Designing a minibinder against RelE

A methionine sits on a lysine-rich helix of the target, the addiction module toxin RelE from Flavobacteriaceae. The binder is an 88-residue helical protein. All structures and binding outcomes here are computed, and none has been measured.

Target sequence: MNYKLKILPRAKFDLKEIAVWYDEEVQKGLGKRFLSSVKREMALVQKNPLFFQTKYDNNKTVLVRNFPYLIHYEIINSHIVVKAVLHTARSPKNYPK

Starting binder: DEEDEEEGVAAMLQFASLFAEIAREGGSEGFKEFFKEEFVESFKEVTGLSEEDAKKIYDEYMKAYKEDPDPEKAEPAAVKAFRELAKQ

Mutations always refer to the binder, and RelE residues are marked "target". Each variant is compared with the current lead, initially the starting binder, which the model cannot place reliably on RelE.

Variant 1. Problem: E21R+S28V reverses a charge in helix 1 and makes a loop serine hydrophobic. Neither original residue has a known contact. What follows? Solution: The variant is predicted to bind worse and is dropped. Its placement is also uncertain, so contacts offer no explanation.

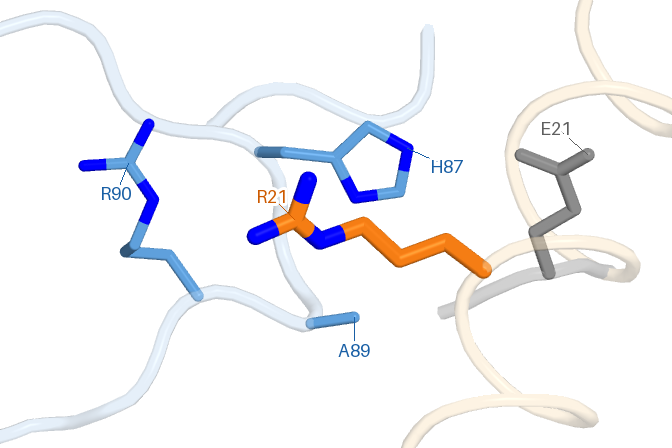
E21R near target His87, Ala89 and Arg90, with the old binder overlaid on the new pose, the old side chain gray, the new one orange and target residues blue. In every panel, a dashed line is a polar contact in that particular model; some don't hold up in repeat predictions, and the text doesn't count them.

Variant 2. Problem: E38Q neutralizes a helix 2 glutamate with no established partner, while keeping its length. How does binding respond? Solution: By the model, binding is less likely, and the lead stands. No dependable pose emerges, though the charge may matter.

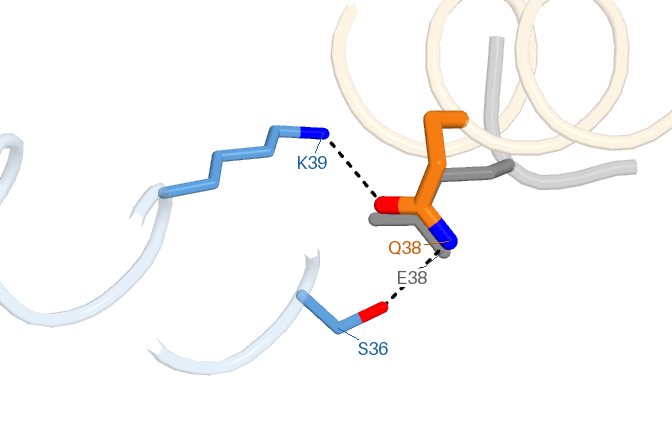
E38Q beside target Ser36 and Lys39.

Variant 3. Problem: Q14D+F34E puts acids into helices 1 and 2, at positions with no known contacts. What is the effect? Solution: Weaker binding is predicted, so both are discarded. The binder remains unplaced, and the two effects cannot be separated.

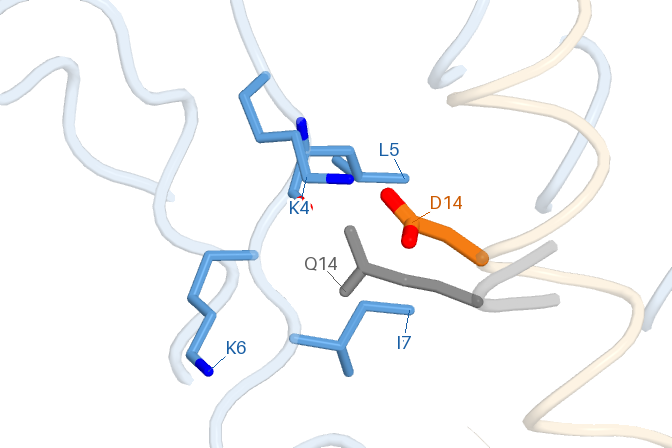
Q14D beside target Lys4, Leu5, Lys6 and Ile7.

Variant 4. Problem: I22K charges a hydrophobic helix 1 position whose partners are undefined. How does it fare? Solution: It is predicted to bind worse and is set aside. Losing a nonpolar surface may be costly, but no trustworthy pose shows this.

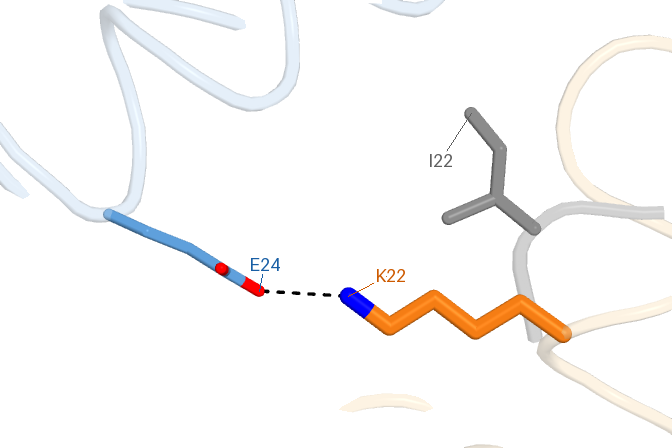
I22K near target Glu24, with the old binder overlaid on the new pose.

Variant 5. Problem: E7S+F15L+E38F removes two acids and a helix 1 ring, and adds a ring to helix 2. None of these positions has settled contacts. What happens? Solution: The model finds this variant less likely to bind, and it is not kept. Its uncertain pose leaves the cause open.

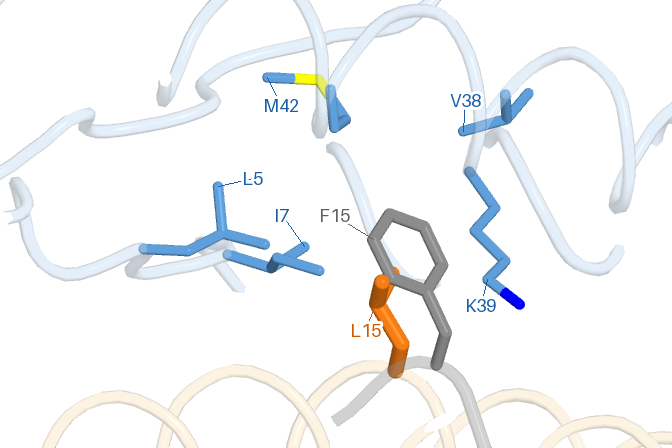
F15L among target Leu5, Ile7, Val38, Lys39 and Met42.

Variant 6. Problem: F15H+G30A makes a helix 1 ring polar and adds a methyl group in helix 2, again without known contacts. Which way does binding move? Solution: It is predicted to weaken, so the starting binder remains the lead. There is still no reliable interface to interpret.

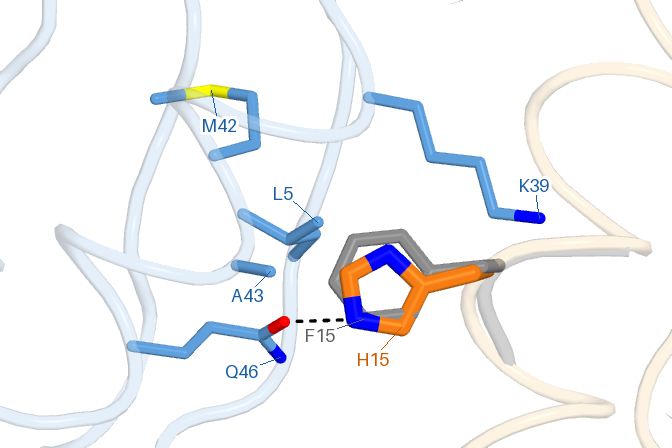
F15H near target Leu5, Lys39, Met42, Ala43 and Gln46, with the old binder overlaid on the new pose.

Variant 7. Problem: E38D shortens Glu38, which has no established partner, by one carbon. What does that do? Solution: The variant is predicted to bind better and becomes the current lead. A credible pose appears, with Asp38 forming a salt bridge to target Lys39. Since glutamate has the same charge, the shorter side chain probably positions that charge more suitably.

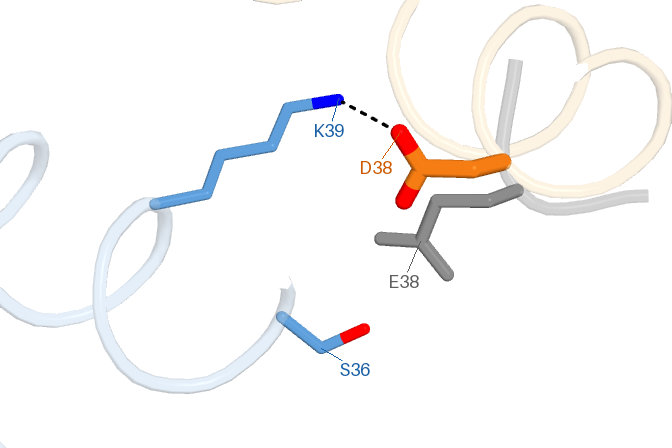
E38D beside target Ser36 and Lys39.

Variant 8. Problem: E7R reverses the charge of Glu7, which rests against target Lys4 from helix 1. What is the result? Solution: Predicted binding is about the same, and the lead stays. Arg7 hydrogen-bonds to the backbone of target Asn2, while binder Leu18 loses contact with target Lys16. The gain and losses may offset each other.

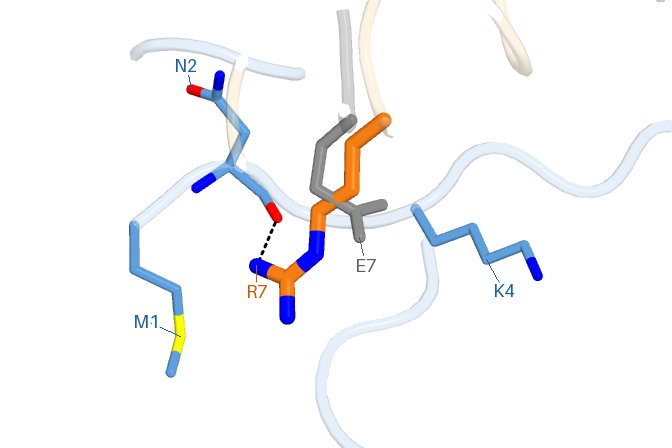
E7R beside target Met1, Asn2 and Lys4.

Variant 9. Problem: F15Y+E21L alters helix 1. Phe15 nestles among target Leu5, Ile7, Lys39 and Met42, and Glu21 forms a salt bridge with target Lys16. How does the pair fare? Solution: It is predicted to bind far worse and is rejected. The pose becomes unreliable. A hydroxyl in a largely nonpolar pocket, the missing salt bridge, or both could be responsible.

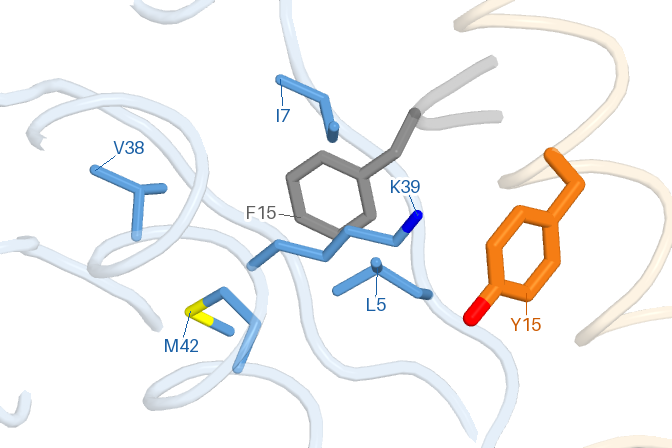
F15Y among target Leu5, Ile7, Val38, Lys39 and Met42, with the variant overlaid on the earlier pose.

Variant 10. Problem: In E7N+Q14D+F31H, Glu7 starts against target Lys4, Gln14 hydrogen-bonds to the backbone of target Leu5, and Phe31 in helix 2 lies on target Lys32 and Leu35. What changes? Solution: Binding is less likely by the model, and the lead holds. Asn7 hydrogen-bonds to the backbone of target Met1 and His31 to target Asp23, while Asp14 merely leans on target Leu5. The new bonds may not repay the loss of Gln14's bond and Phe31's packing.

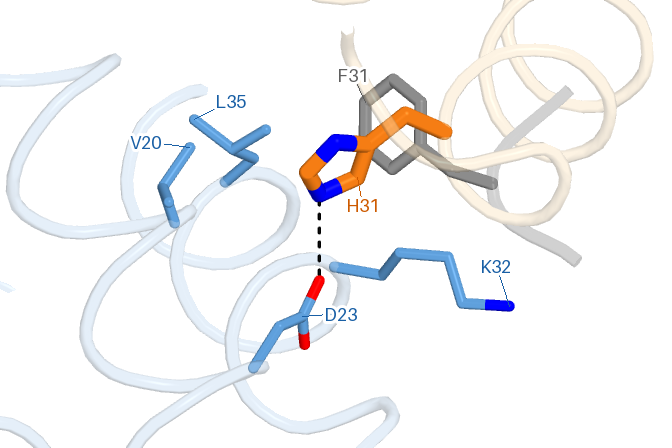
F31H near target Val20, Asp23, Lys32 and Leu35.

Variant 11. Problem: A11S+F34Y adds hydroxyls to Ala11, which touches target Leu5, and Phe34, which touches target Lys32. What is expected? Solution: Predicted binding is essentially unchanged, and neither is adopted. Both contacts survive, and Ser11 adds a hydrogen bond to target Gln46. New hydrogen bonds may bring little when they replace bonds to water.

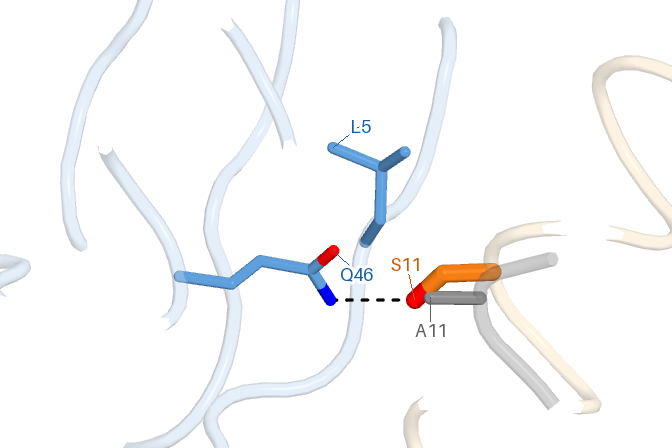
A11S beside target Leu5 and Gln46.

Variant 12. Problem: D1N+Y58L changes the binder's first residue and a helix 3 tyrosine, neither in steady contact with RelE. What is the outcome? Solution: The model predicts tighter binding, making this the current lead. Both positions stay off the interface, but binder Phe31 gains target Ala19 and Asp23, Phe34 gains target Leu35, and Leu18 loses target Lys16. The benefit is presumably indirect, perhaps through how the helices settle.

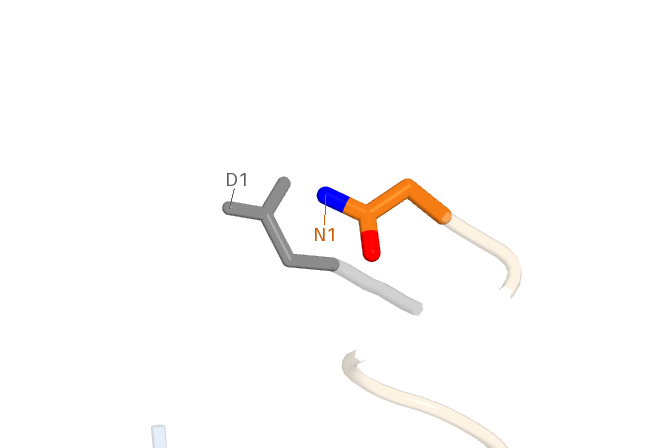
D1N, with no target residue close enough to draw.

Variant 13. Problem: I22P+F34G+F82Y replaces Ile22, which contacts target Lys16 and Leu35, Phe34, which contacts target Lys32 and Leu35, and Phe82, off the interface in helix 4. How does binding respond? Solution: It is predicted to be much weaker, and all three are dropped. No reliable pose remains. Proline and glycine both tend to destabilize helices, and here they also replace hydrophobic contacts.

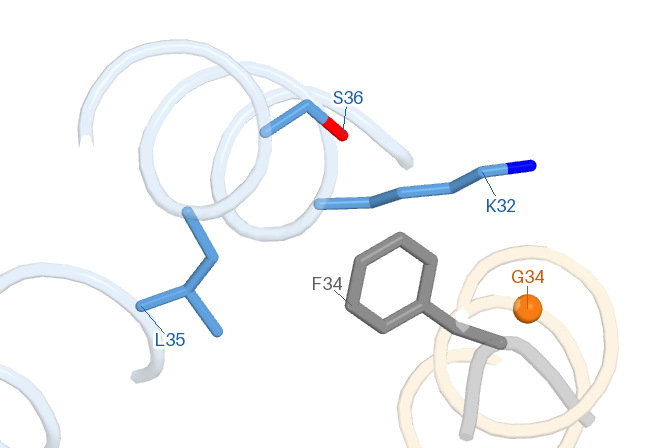
F34G beside target Lys32, Leu35 and Ser36.

Variant 14. Problem: E25D shortens the helix 1 glutamate that forms a salt bridge with target Lys16. What follows? Solution: The variant is about as likely to bind, by the model, so Glu25 stays. Asp25 touches that lysine without the salt bridge, which therefore seems dispensable in this pose.

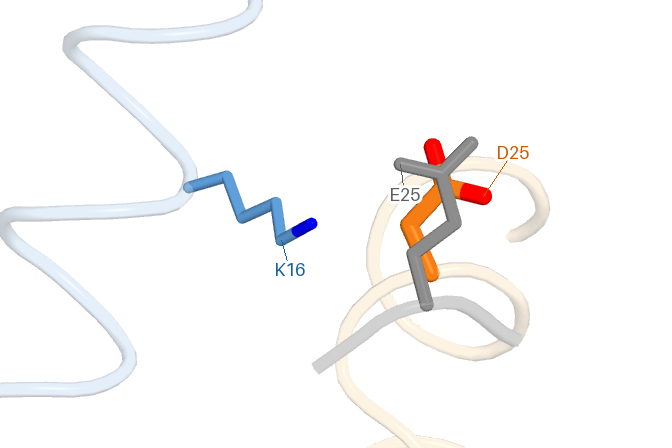
E25D beside target Lys16.

Variant 15. Problem: L18Y+F19D+F31Q adds polarity at three positions. Leu18 contacts target Ile7 and Lys12, Phe19 contacts target Leu35 and Lys39, and Phe31 spans target Ala19, Val20, Asp23, Lys32 and Leu35. What happens? Solution: Far worse binding is predicted, and the variant is discarded. The model can no longer place it, probably because so much nonpolar packing is disturbed at once.

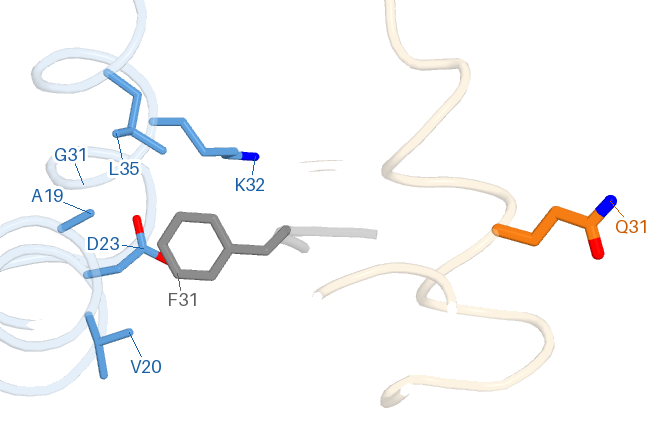
F31Q near target Ala19, Val20, Asp23, Lys32 and Leu35, with the variant overlaid on the earlier pose.

Variant 16. Problem: F15L+E25D swaps the ring lying on target Leu5, Lys39 and Met42 for leucine, and shortens the acid paired with target Lys16. How does it fare? Solution: It is far less likely to bind, by the model, and the lead stands. The pose is again unreliable. Because E25D alone made little difference, F15L is the probable cause: leucine may not fill the space as the flat ring does.

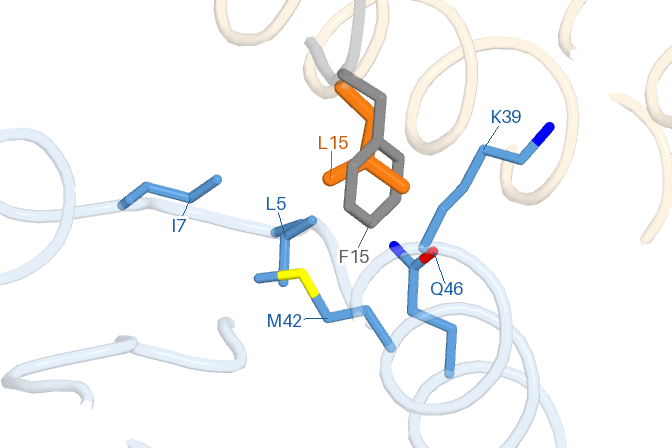
F15L among target Leu5, Ile7, Lys39, Met42 and Gln46.

Variant 17. Problem: G30L+S42D alters helix 2, where Gly30 only grazes target Lys32 and Ser42 hydrogen-bonds to target Lys39. What is the effect? Solution: The variant is predicted to bind more tightly and takes over as lead. Leu30 settles against target Ala19, Val20, Asp23 and Lys32, and Asp42 forms a salt bridge with target Lys39. The pose shifts: binder Gln14 gains a hydrogen bond to target Gln46, while Glu25 loses its bridge to target Lys16. Added packing and charge pairing may both contribute.

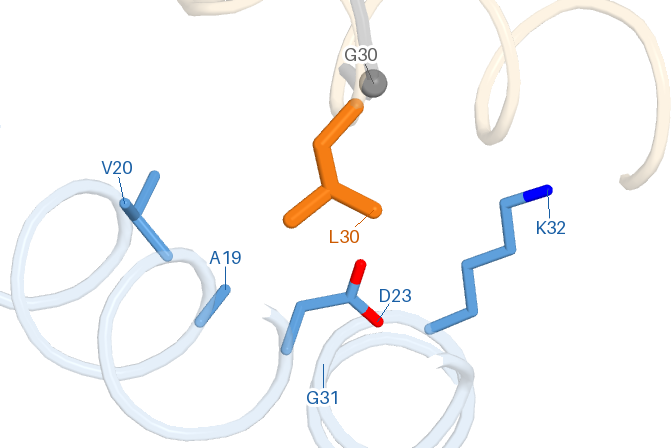
G30L near target Ala19, Val20, Asp23 and Lys32, with the old binder overlaid on the new pose.

Variant 18. Problem: A10E+F35L+E67K changes helices 1, 2 and 3 at positions without steady target contact. What is the result? Solution: Better binding is predicted, and all three are carried forward. They remain off the interface, while binder Ile22 moves from target Lys16 to target Leu15. The contacts do not clearly explain the gain.

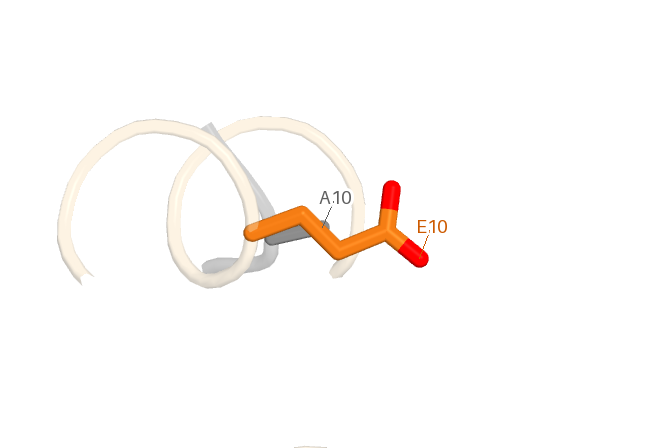
A10E, with no target residue close enough to draw.

Variant 19. Problem: F34G removes the ring that covers target Lys32, Leu35 and Ser36. What does it do alone? Solution: The variant is predicted to bind far more weakly and is not kept. Gly34 hardly reaches target Lys32, and the pose shifts. Binder Gln14 loses its hydrogen bonds and Phe15 leaves target Met42, despite a new salt bridge from Glu10 to target Lys4. The ring probably helps seat the whole binder, and glycine may also loosen helix 2.

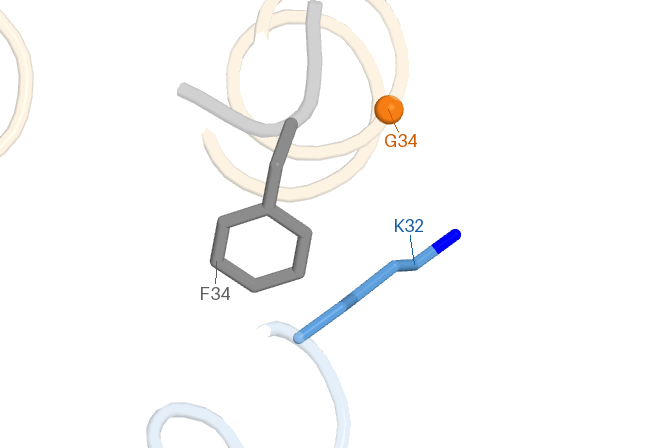
F34G beside target Lys32, with the old binder overlaid on the new pose.

The best design is variant 18, carrying D1N+A10E+G30L+F35L+E38D+S42D+Y58L+E67K. It is predicted to bind far better than the starting binder, with a confidently modelled interface.

Final binder: NEEDEEEGVEAMLQFASLFAEIAREGGSELFKEFLKEDFVEDFKEVTGLSEEDAKKILDEYMKAYKKDPDPEKAEPAAVKAFRELAKQ

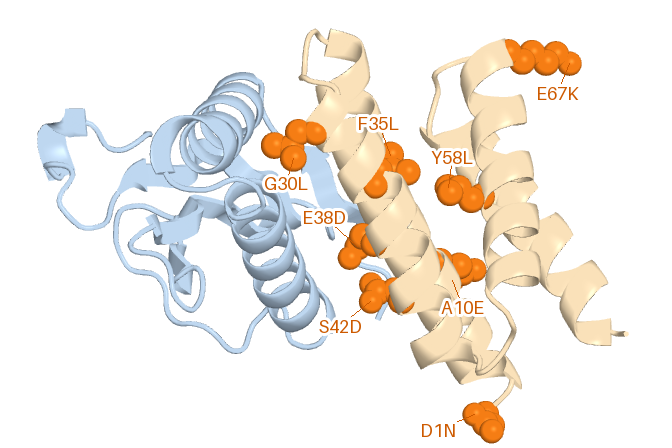
The final complex, with the target pale blue, the binder pale orange and side chains that differ from the start as orange spheres.

The predictions favor a hydrophobic face on binder helices 1 and 2. The clearest needs are phenylalanine at 15, against target Leu5, Lys39, Met42 and Ala43, and an aromatic ring at 34, over target Lys32, Leu35 and Ser36. Nonpolar Leu18, Phe19, Ile22, Leu30 and Phe31 extend this face, though most were tested only in combinations. Binder Gln14 adds hydrogen bonds to target Gln46 and the backbone of target Leu5.

Around that face, the model favors acids that meet the target's lysines. Aspartate at 38, joined by Asp42, pairs with target Lys39. Glu21 and Glu25 pair with target Lys12, and Glu33 and Glu37 with target Lys32. The predictions argue against replacing Phe15, making the hydrophobic face polar, or putting glycine or proline in place of its helical contact residues.